Side-chain swaps in an antibody Fv against a bacterial cupin domain

An asparagine in a surface loop was the most distinctive residue of the site on the target, a bacterial Cupin type-2 domain-containing protein. Glycines, prolines, glutamates, a lysine and a tryptophan made up much of the surrounding surface. All structures and outcomes here were predicted by computation, and none was checked by experiment.

Target sequence: MADKTVSYAKEFSKPDERREFKGHGHLDVLSFENGREGVSIGKGVFEPGWKWTNDLKPLAGTESCEAEHTGYCLKGKMVIKMNDGKEFTIKEGEAFYISPGHDAWVVGNEPCELLDFSGFREYAKAKDKKEAA

Starting Fv, numbered sequentially along each chain: VH: EVQLQESGPSLVKPSQTLSLTCSVTGDSISLDIFSWIRKFPGNKLEYMGYINYDGDTEYHPSLKSRISITRDTSKNQYYLQLNSVTTEDTATYYCASIVKKVWGAGTTVTVSS VL: DIVLTQSPATLSVTPGDSVSLSCRASQSVDGNLHWYQQKSHESPRLLIKYATTLLSGIPSRFSGSGSGTDFTLSINSVETEDFGMYFCQQVKNDQYTFGGGTKLEIK

A model of the two together, with the target as the first chain:
Amino acid sequence: MADKTVSYAKEFSKPDERREFKGHGHLDVLSFENGREGVSIGKGVFEPGWKWTNDLKPLAGTESCEAEHTGYCLKGKMVIKMNDGKEFTIKEGEAFYISPGHDAWVVGNEPCELLDFSGFREYAKAKDKKEAA
Amino acid sequence: EVQLQESGPSLVKPSQTLSLTCSVTGDSISLDIFSWIRKFPGNKLEYMGYINYDGDTEYHPSLKSRISITRDTSKNQYYLQLNSVTTEDTATYYCASIVKKVWGAGTTVTVSS
Amino acid sequence: DIVLTQSPATLSVTPGDSVSLSCRASQSVDGNLHWYQQKSHESPRLLIKYATTLLSGIPSRFSGSGSGTDFTLSINSVETEDFGMYFCQQVKNDQYTFGGGTKLEIK
Repeated sequence: MADKTVSYAKEFSKPDERREFKGHGHLDVLSFENGREGVSIGKGVFEPGWKWTNDLKPLAGTESCEAEHTGYCLKGKMVIKMNDGKEFTIKEGEAFYISPGHDAWVVGNEPCELLDFSGFREYAKAKDKKEAA
Repeated sequence: EVQLQESGPSLVKPSQTLSLTCSVTGDSISLDIFSWIRKFPGNKLEYMGYINYDGDTEYHPSLKSRISITRDTSKNQYYLQLNSVTTEDTATYYCASIVKKVWGAGTTVTVSS
Repeated sequence: DIVLTQSPATLSVTPGDSVSLSCRASQSVDGNLHWYQQKSHESPRLLIKYATTLLSGIPSRFSGSGSGTDFTLSINSVETEDFGMYFCQQVKNDQYTFGGGTKLEIK
């Protein structure tokens, strides 16, 4: 339990937390303890077949994703469908902002890999499956 | 458990349209993504395309001009149309679930006069 | 276009042998490569996704390695049920190209 007020680095190959998507990928979280809450950076690997409504809605308990996302797409493509019906695609090399009230799913033939600078802190946190098993 | 079954004609004449149906049991097709794959004589496999959650499709580039994949969620079925067939389209056709990672048993289609 | 070349075309072995099957891509597919098994008169079955991830229910004697252009499927101590065709598939681009296959047969 060392105090982490100094500068340091971590790698996603040894995440502080991993959350699984029922065989459609996973979310890795790196937490940096600084002050009260610290900060988190998340890396999601979303495989073809992944869809928020199918994979995360049961955990979230809401009709749509109510998280706010600011991030960057490392690989692949993902469609974001807003509750008002508007759609747009996030693809490799794009930074993004996604407001609350959406669904999402992977498009194409390779996993979509995203960084989220909010760290996906509350994303996929249910007890449905224990992490780091 | 999810099961897929292909059905349609076993013989189609050149220049006609090949139409196949994939019937899905054990789950709603609205919860999955589905594809068509074919196996030619000589054991060569070719991915043909898929239909996504919103009904959008993506097709193999060489087939885009003559392929159509559609679905009917009320019947729990999805479909393949391949226009202007030739004898080179003779193959065993499979439907497959991307989410459940299962394939149908396949249906053999011969294109011959 | 991405072409996948599988070698050898045929591999004859005795149950208990360990084998390696090769898949080479004409350009990098990163880790976007799947391995399938197809036994006689059956539909293909996915064994390994994204080069190295073994699917649930597949025996641990199967493993995959490689990235970029060179990939290997390994079977440690082949069993009689393993005989059949093995295909690689790239899922990097919209061709979803399959390799020509390797036939694993009993000697």

In the starting model, target Asn109 hydrogen-bonded to light-chain Tyr96 and the backbone of CDR-L3. Heavy-chain CDR-H2 lay against target Trp105, and CDR-H3 covered target Pro48 and Gly49. Each mutant was compared with the parent sequence, meaning the best design up to that point.

1. Heavy-chain I98T, in CDR-H3, had a positive predicted effect. The smaller, polar threonine still packed against target Pro48, and light-chain Tyr50 gained a hydrogen bond to the backbone of target Asn109. The proline contact apparently did not need the full bulk of isoleucine. The swap was carried forward.

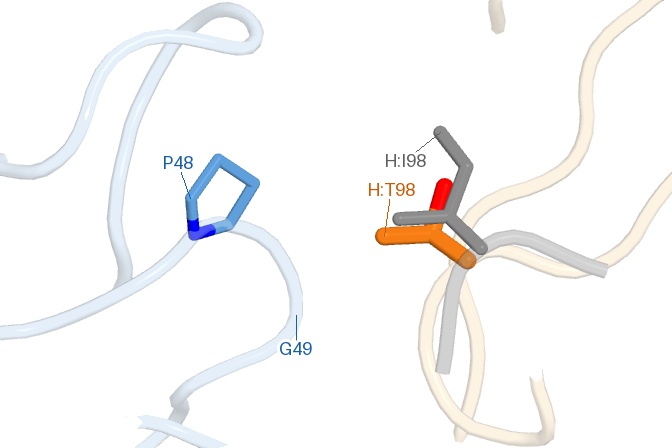
Heavy-chain I98T beside target Pro48 and Gly49, with the old side chain gray, the new one orange and target residues blue. In every panel, a dashed line is a polar contact in that particular model; some don't hold up in repeat predictions, and the text doesn't count them.

2. Light-chain K92F, in CDR-L3, ranked lower and was dropped. Lysine had formed a salt bridge with target Glu110, which phenylalanine only grazed, and light-chain Tyr50 lost its new hydrogen bond. In this pose, the ring seemed to find no packing that could repay the lost charge pair.

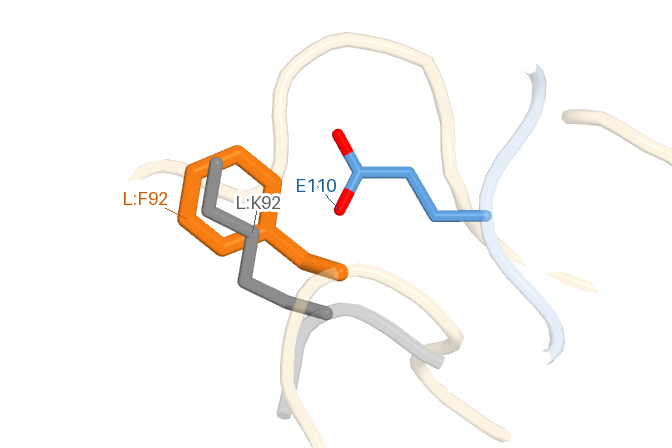
Light-chain K92F beside target Glu110.

3. Heavy-chain Y53D and D54L in CDR-H2, with light-chain Y50F in CDR-L2, sharply reduced predicted binding. In the parent sequence, both heavy-chain residues had rested on target Trp105, while light-chain Tyr50 had bonded to the Asn109 backbone. The mutant could not be placed reliably on the target, so its contacts were unknown and no single swap could be blamed.

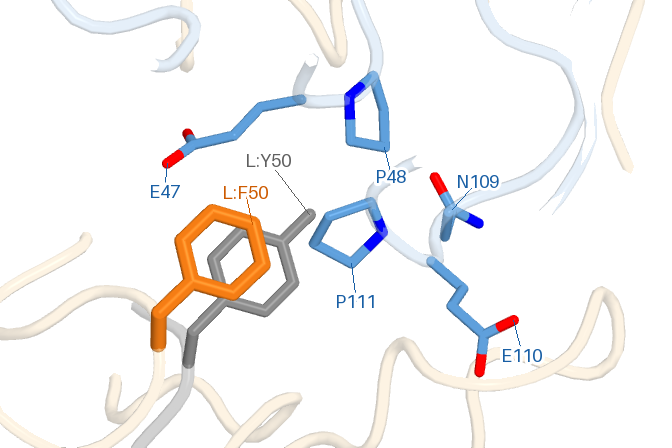
Light-chain Y50F, laid onto the parent pose, near target Glu47, Asn109 and Pro111.

4. Heavy-chain Y53Q with light-chain K92F and Q95L left predicted binding essentially unchanged. The pose shifted, and heavy-chain Gln53 only brushed target Val106 and Gly108, giving up the tyrosine's contacts with Gly49, Lys51 and Trp105. Light-chain Phe92 now packed against target Lys75 and hydrogen-bonded to it through its own backbone, while position 95 in the same loop stayed out of steady contact. Gains and losses appeared to cancel, and the parent sequence was retained.

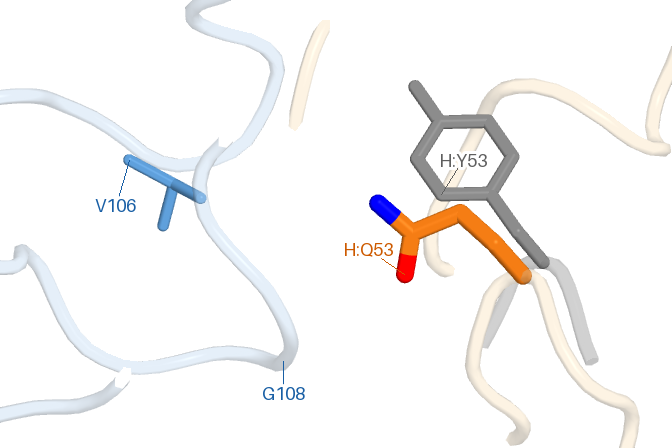
Heavy-chain Y53Q near target Val106 and Gly108, with the old binder laid onto the new pose.

5. The predicted effect of heavy-chain N52Y, Y53W and D54N, all in CDR-H2, was negative. Tyr52 gained packing on target Val107 and a hydrogen bond to the Gly108 backbone, but heavy-chain Tyr50 lost its hold on that glycine. Heavy-chain Trp53 kept the aromatic packing without the bond to target Gly49, and Asn54 removed a like charge near target Glu87 while loosening contact with Trp105. The new contacts may simply have displaced useful old ones. None of the swaps was kept.

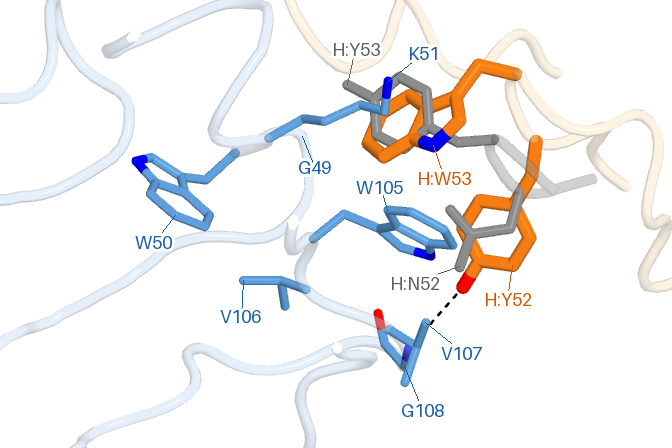
Heavy-chain Y53W and N52Y among target Gly49, Lys51, Trp105, Val107 and Gly108.

6. Heavy-chain S30Y and I33L in CDR-H1, together with Y50K in CDR-H2, ranked far lower, and the model found no dependable pose. Ser30 and Ile33 had made little or no target contact, whereas Tyr50 had packed against target Gly108 and bonded to its backbone. Losing that ring was a plausible cause, although this mutant did not isolate it.

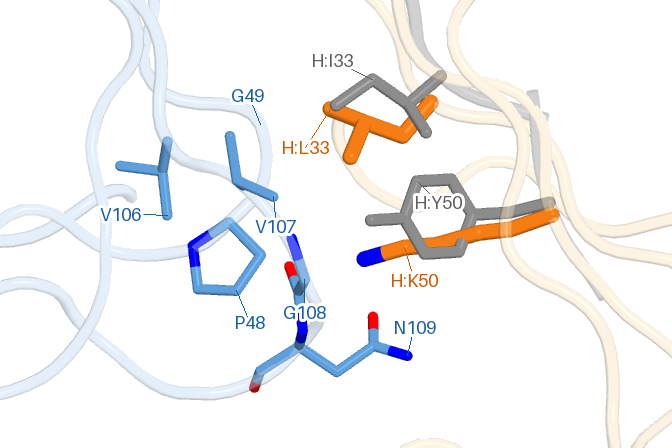
Heavy-chain Y50K and I33L, laid onto the parent pose, near target Gly49, Gly108 and Asn109.

7. Heavy-chain I33E with D54N was predicted to diminish binding greatly. Ile33 had lightly touched target Gly49, and Asp54 had leaned on target Trp105 near Glu87. The mutant's placement was too uncertain for contacts to explain the loss. One possibility was that the new glutamate had to shed water without finding a positive partner.

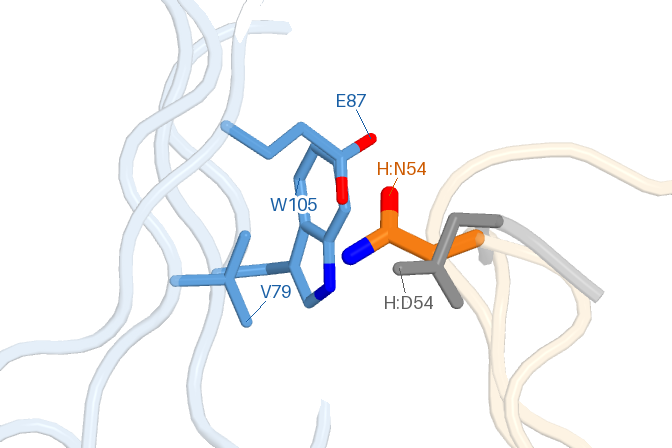
Heavy-chain D54N, laid onto the parent pose, near target Val79, Glu87 and Trp105.

8. Light-chain N32Y in CDR-L1, paired with Q95L, was predicted to boost binding greatly. Asn32 had hydrogen-bonded to target Glu110. In a shifted pose, the tyrosine packed across target Val45, Lys75, Pro111 and Glu113 and hydrogen-bonded to Glu113. Such a patch can suit tyrosine, offering hydrocarbon surface to the ring and a carboxylate to the hydroxyl. Heavy-chain Leu31 and Ile33 gained packing, while Tyr50 and Tyr53 of that chain lost bonds to the target backbone. Light-chain Leu95 made no lasting contact, which pointed toward Tyr32, but the swaps were not separated. Both entered the parent sequence.

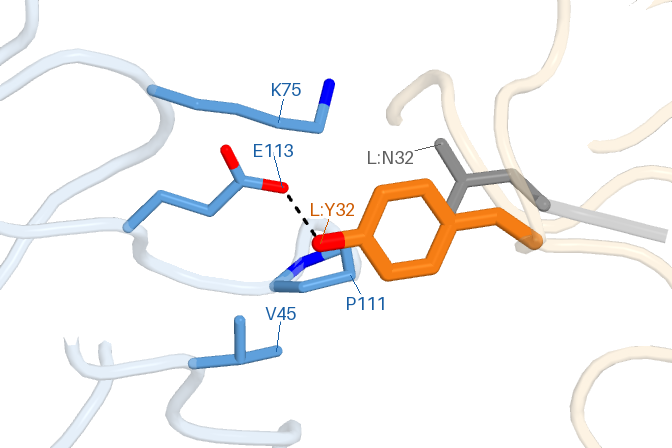
Light-chain N32Y against target Val45, Lys75, Pro111 and Glu113, with the old binder laid onto the new pose.

9. Heavy-chain Y50L reduced predicted binding and was discarded. Tyrosine had packed against target Asn109, and leucine reached both Gly108 and Asn109, but the pose moved. Heavy-chain Ser35, Asn52 and Tyr53 gained hydrogen bonds, while Leu31 and Ile33 lost their recent packing. The ring may have helped to seat the neighbouring loop.

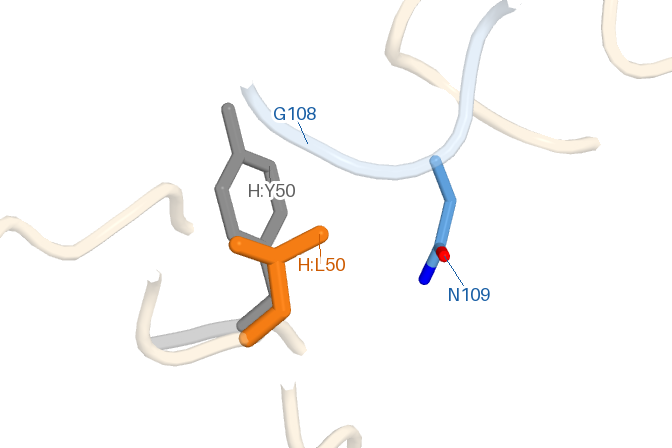
Heavy-chain Y50L at target Gly108 and Asn109, with the old binder laid onto the new pose.

10. Heavy-chain L31A and Y53Q with light-chain K92F ranked higher. The heavy-chain swaps withdrew CDR-H1 from target Lys51 and Trp105 and removed the CDR-H2 tyrosine's contacts with Trp105. Light-chain Phe92 kept the backbone hydrogen bond to target Lys75 and added packing against it. Unlike in mutant 2, there was no salt bridge to lose. Elsewhere, heavy-chain Tyr50 reached target Gly108, heavy-chain Val99 reached target His24, and light-chain Asp94 bonded to the backbone of target Glu110. The gain could not be divided among the swaps, and all were carried forward.

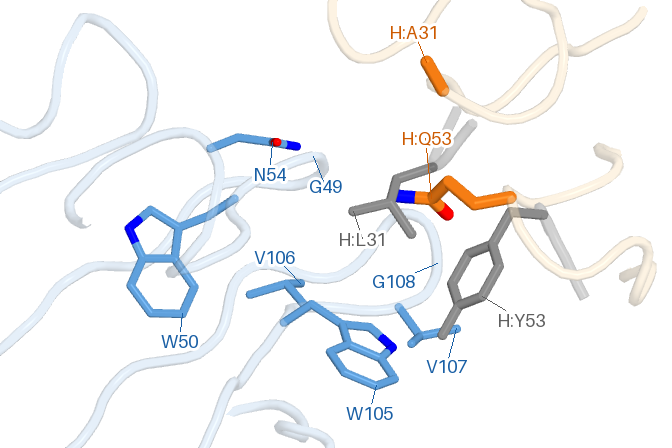
Heavy-chain Y53Q and L31A near target Gly49, Trp105, Val106, Val107 and Gly108.

11. Light-chain Y96E, in CDR-L3, had a negative predicted effect. Tyrosine had packed against target Asn109 and bonded to its backbone, whereas glutamate scarcely reached it. A new salt bridge between heavy-chain Lys101 and target Glu47 apparently did not compensate, and the tyrosine stayed.

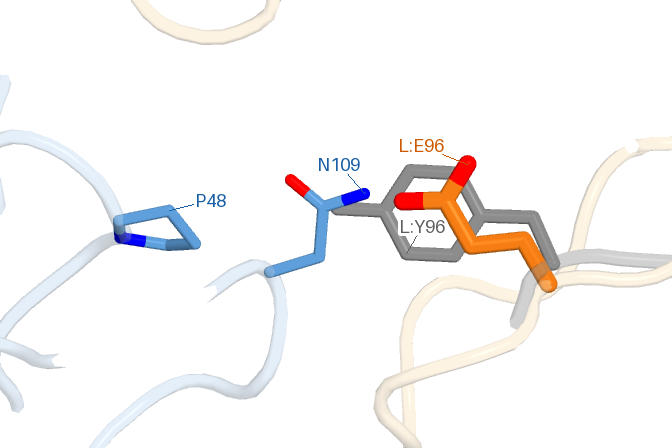
Light-chain Y96E beside target Pro48 and Asn109.

12. With light-chain Y32K and Y50F, predicted binding was strongly reduced. Lys32 formed a salt bridge with target Glu113 and still touched Pro111, but lost the packing on Val45, Lys75 and Glu113. Light-chain Phe50 lay against target Glu47 as tyrosine had. The contacts suggested that a charge pair was a poor exchange for broad ring packing, and neither swap was kept.

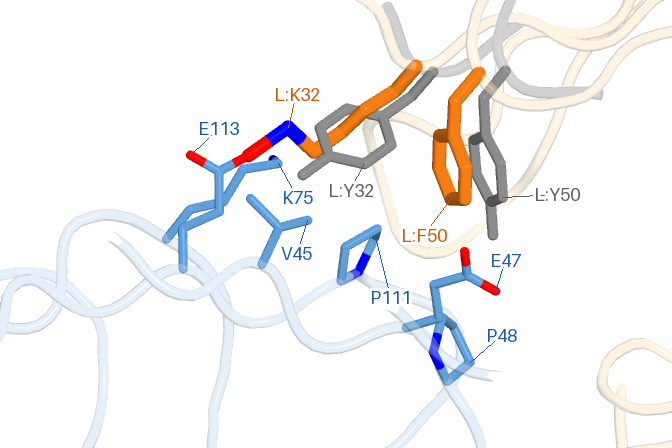
Light-chain Y32K and Y50F with target Val45, Glu47, Lys75, Pro111 and Glu113.

13. Heavy-chain Y50L, now in the newer parent sequence, ranked far lower. Leucine touched the same target residues as tyrosine, Gly108 and Asn109, so local contacts did not explain the drop. Farther away, heavy-chain Ile33 and Val99 lost packing, light-chain Asp94 lost a bond to target Asn109, and heavy-chain Asp54 approached the like-charged target Glu87. As in mutant 9, the ring seemed to support the wider interface.

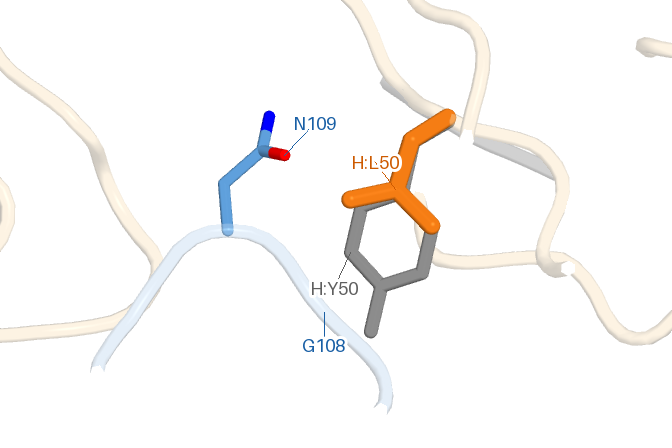
Heavy-chain Y50L beside target Gly108 and Asn109, with the old binder superposed on the new pose.

14. The predicted effect of light-chain Y32D was strongly negative. Aspartate formed a salt bridge with target Lys75, but sat close to the negative Glu113 and kept none of the tyrosine's packing. Light-chain Asp94 also lost bonds to the target backbone. Mutants with either charge at position 32 had now fared badly, suggesting that covering this patch mattered more than pairing with one of its charges.

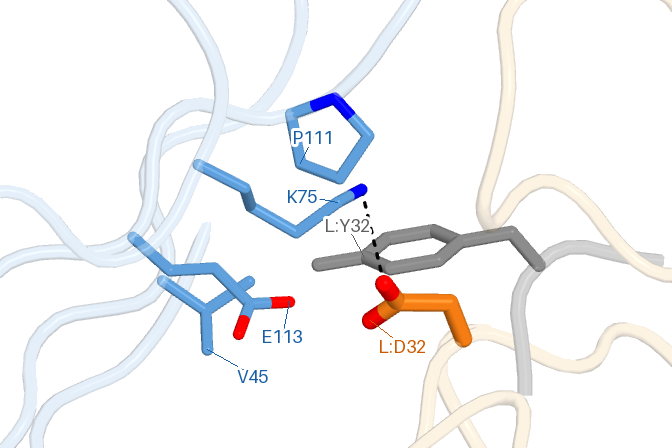
Light-chain Y32D among target Val45, Lys75, Pro111 and Glu113.

15. Light-chain Y50F alone left predicted binding about unchanged, and the parent sequence was retained. Either ring packed against target Glu47, so the hydroxyl appeared dispensable in this pose. This result also implicated Y32K as the main source of the loss in mutant 12.

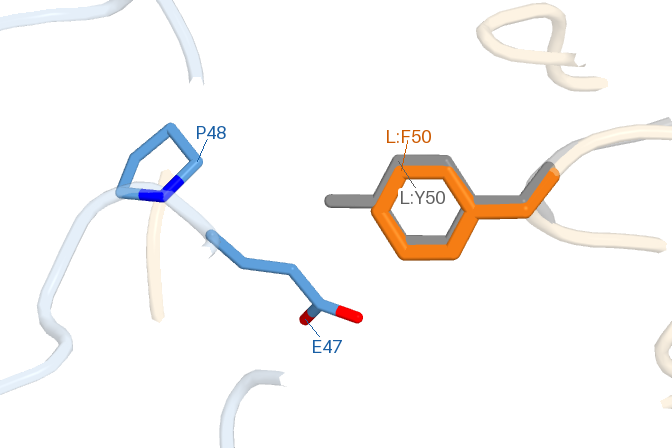
Light-chain Y50F beside target Glu47 and Pro48.

Mutant 10 was the best design overall, ranking far higher than the start and giving a confidently modelled interface. It carried heavy-chain L31A, Y53Q and I98T and light-chain N32Y, K92F and Q95L.

Final Fv: VH: EVQLQESGPSLVKPSQTLSLTCSVTGDSISADIFSWIRKFPGNKLEYMGYINQDGDTEYHPSLKSRISITRDTSKNQYYLQLNSVTTEDTATYYCASTVKKVWGAGTTVTVSS VL: DIVLTQSPATLSVTPGDSVSLSCRASQSVDGYLHWYQQKSHESPRLLIKYATTLLSGIPSRFSGSGSGTDFTLSINSVETEDFGMYFCQQVFNDLYTFGGGTKLEIK

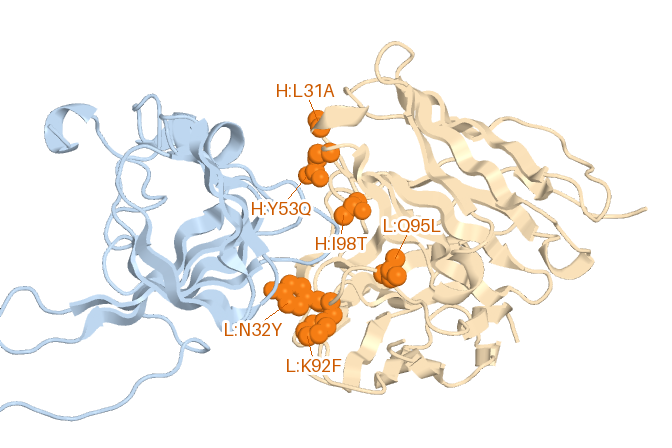
The whole final complex, with the target pale blue, the binder pale orange and side chains that differ from the start as orange spheres.

Against this target, the predictions favored aromatic side chains on two neighbouring surfaces. The patch of target Val45, Lys75, Pro111 and Glu113 was best covered by light-chain Tyr32, with light-chain Phe92 alongside once the pose brought it to Lys75. The target loop at Gly108 and Asn109 was best held by heavy-chain Tyr50 and light-chain Tyr96, supported by packing from heavy-chain Ile33 and hydrogen bonds from heavy-chain Tyr47, heavy-chain Thr98 and light-chain Asp94. Threonine was preferred to isoleucine beside target Pro48, while either tyrosine or phenylalanine served at light-chain position 50. Packing on target Trp105 was dispensable in the final pose. The predictions disfavored leucine at heavy-chain position 50 and charged replacements for the tyrosines at light-chain positions 32 and 96, even when a new salt bridge formed.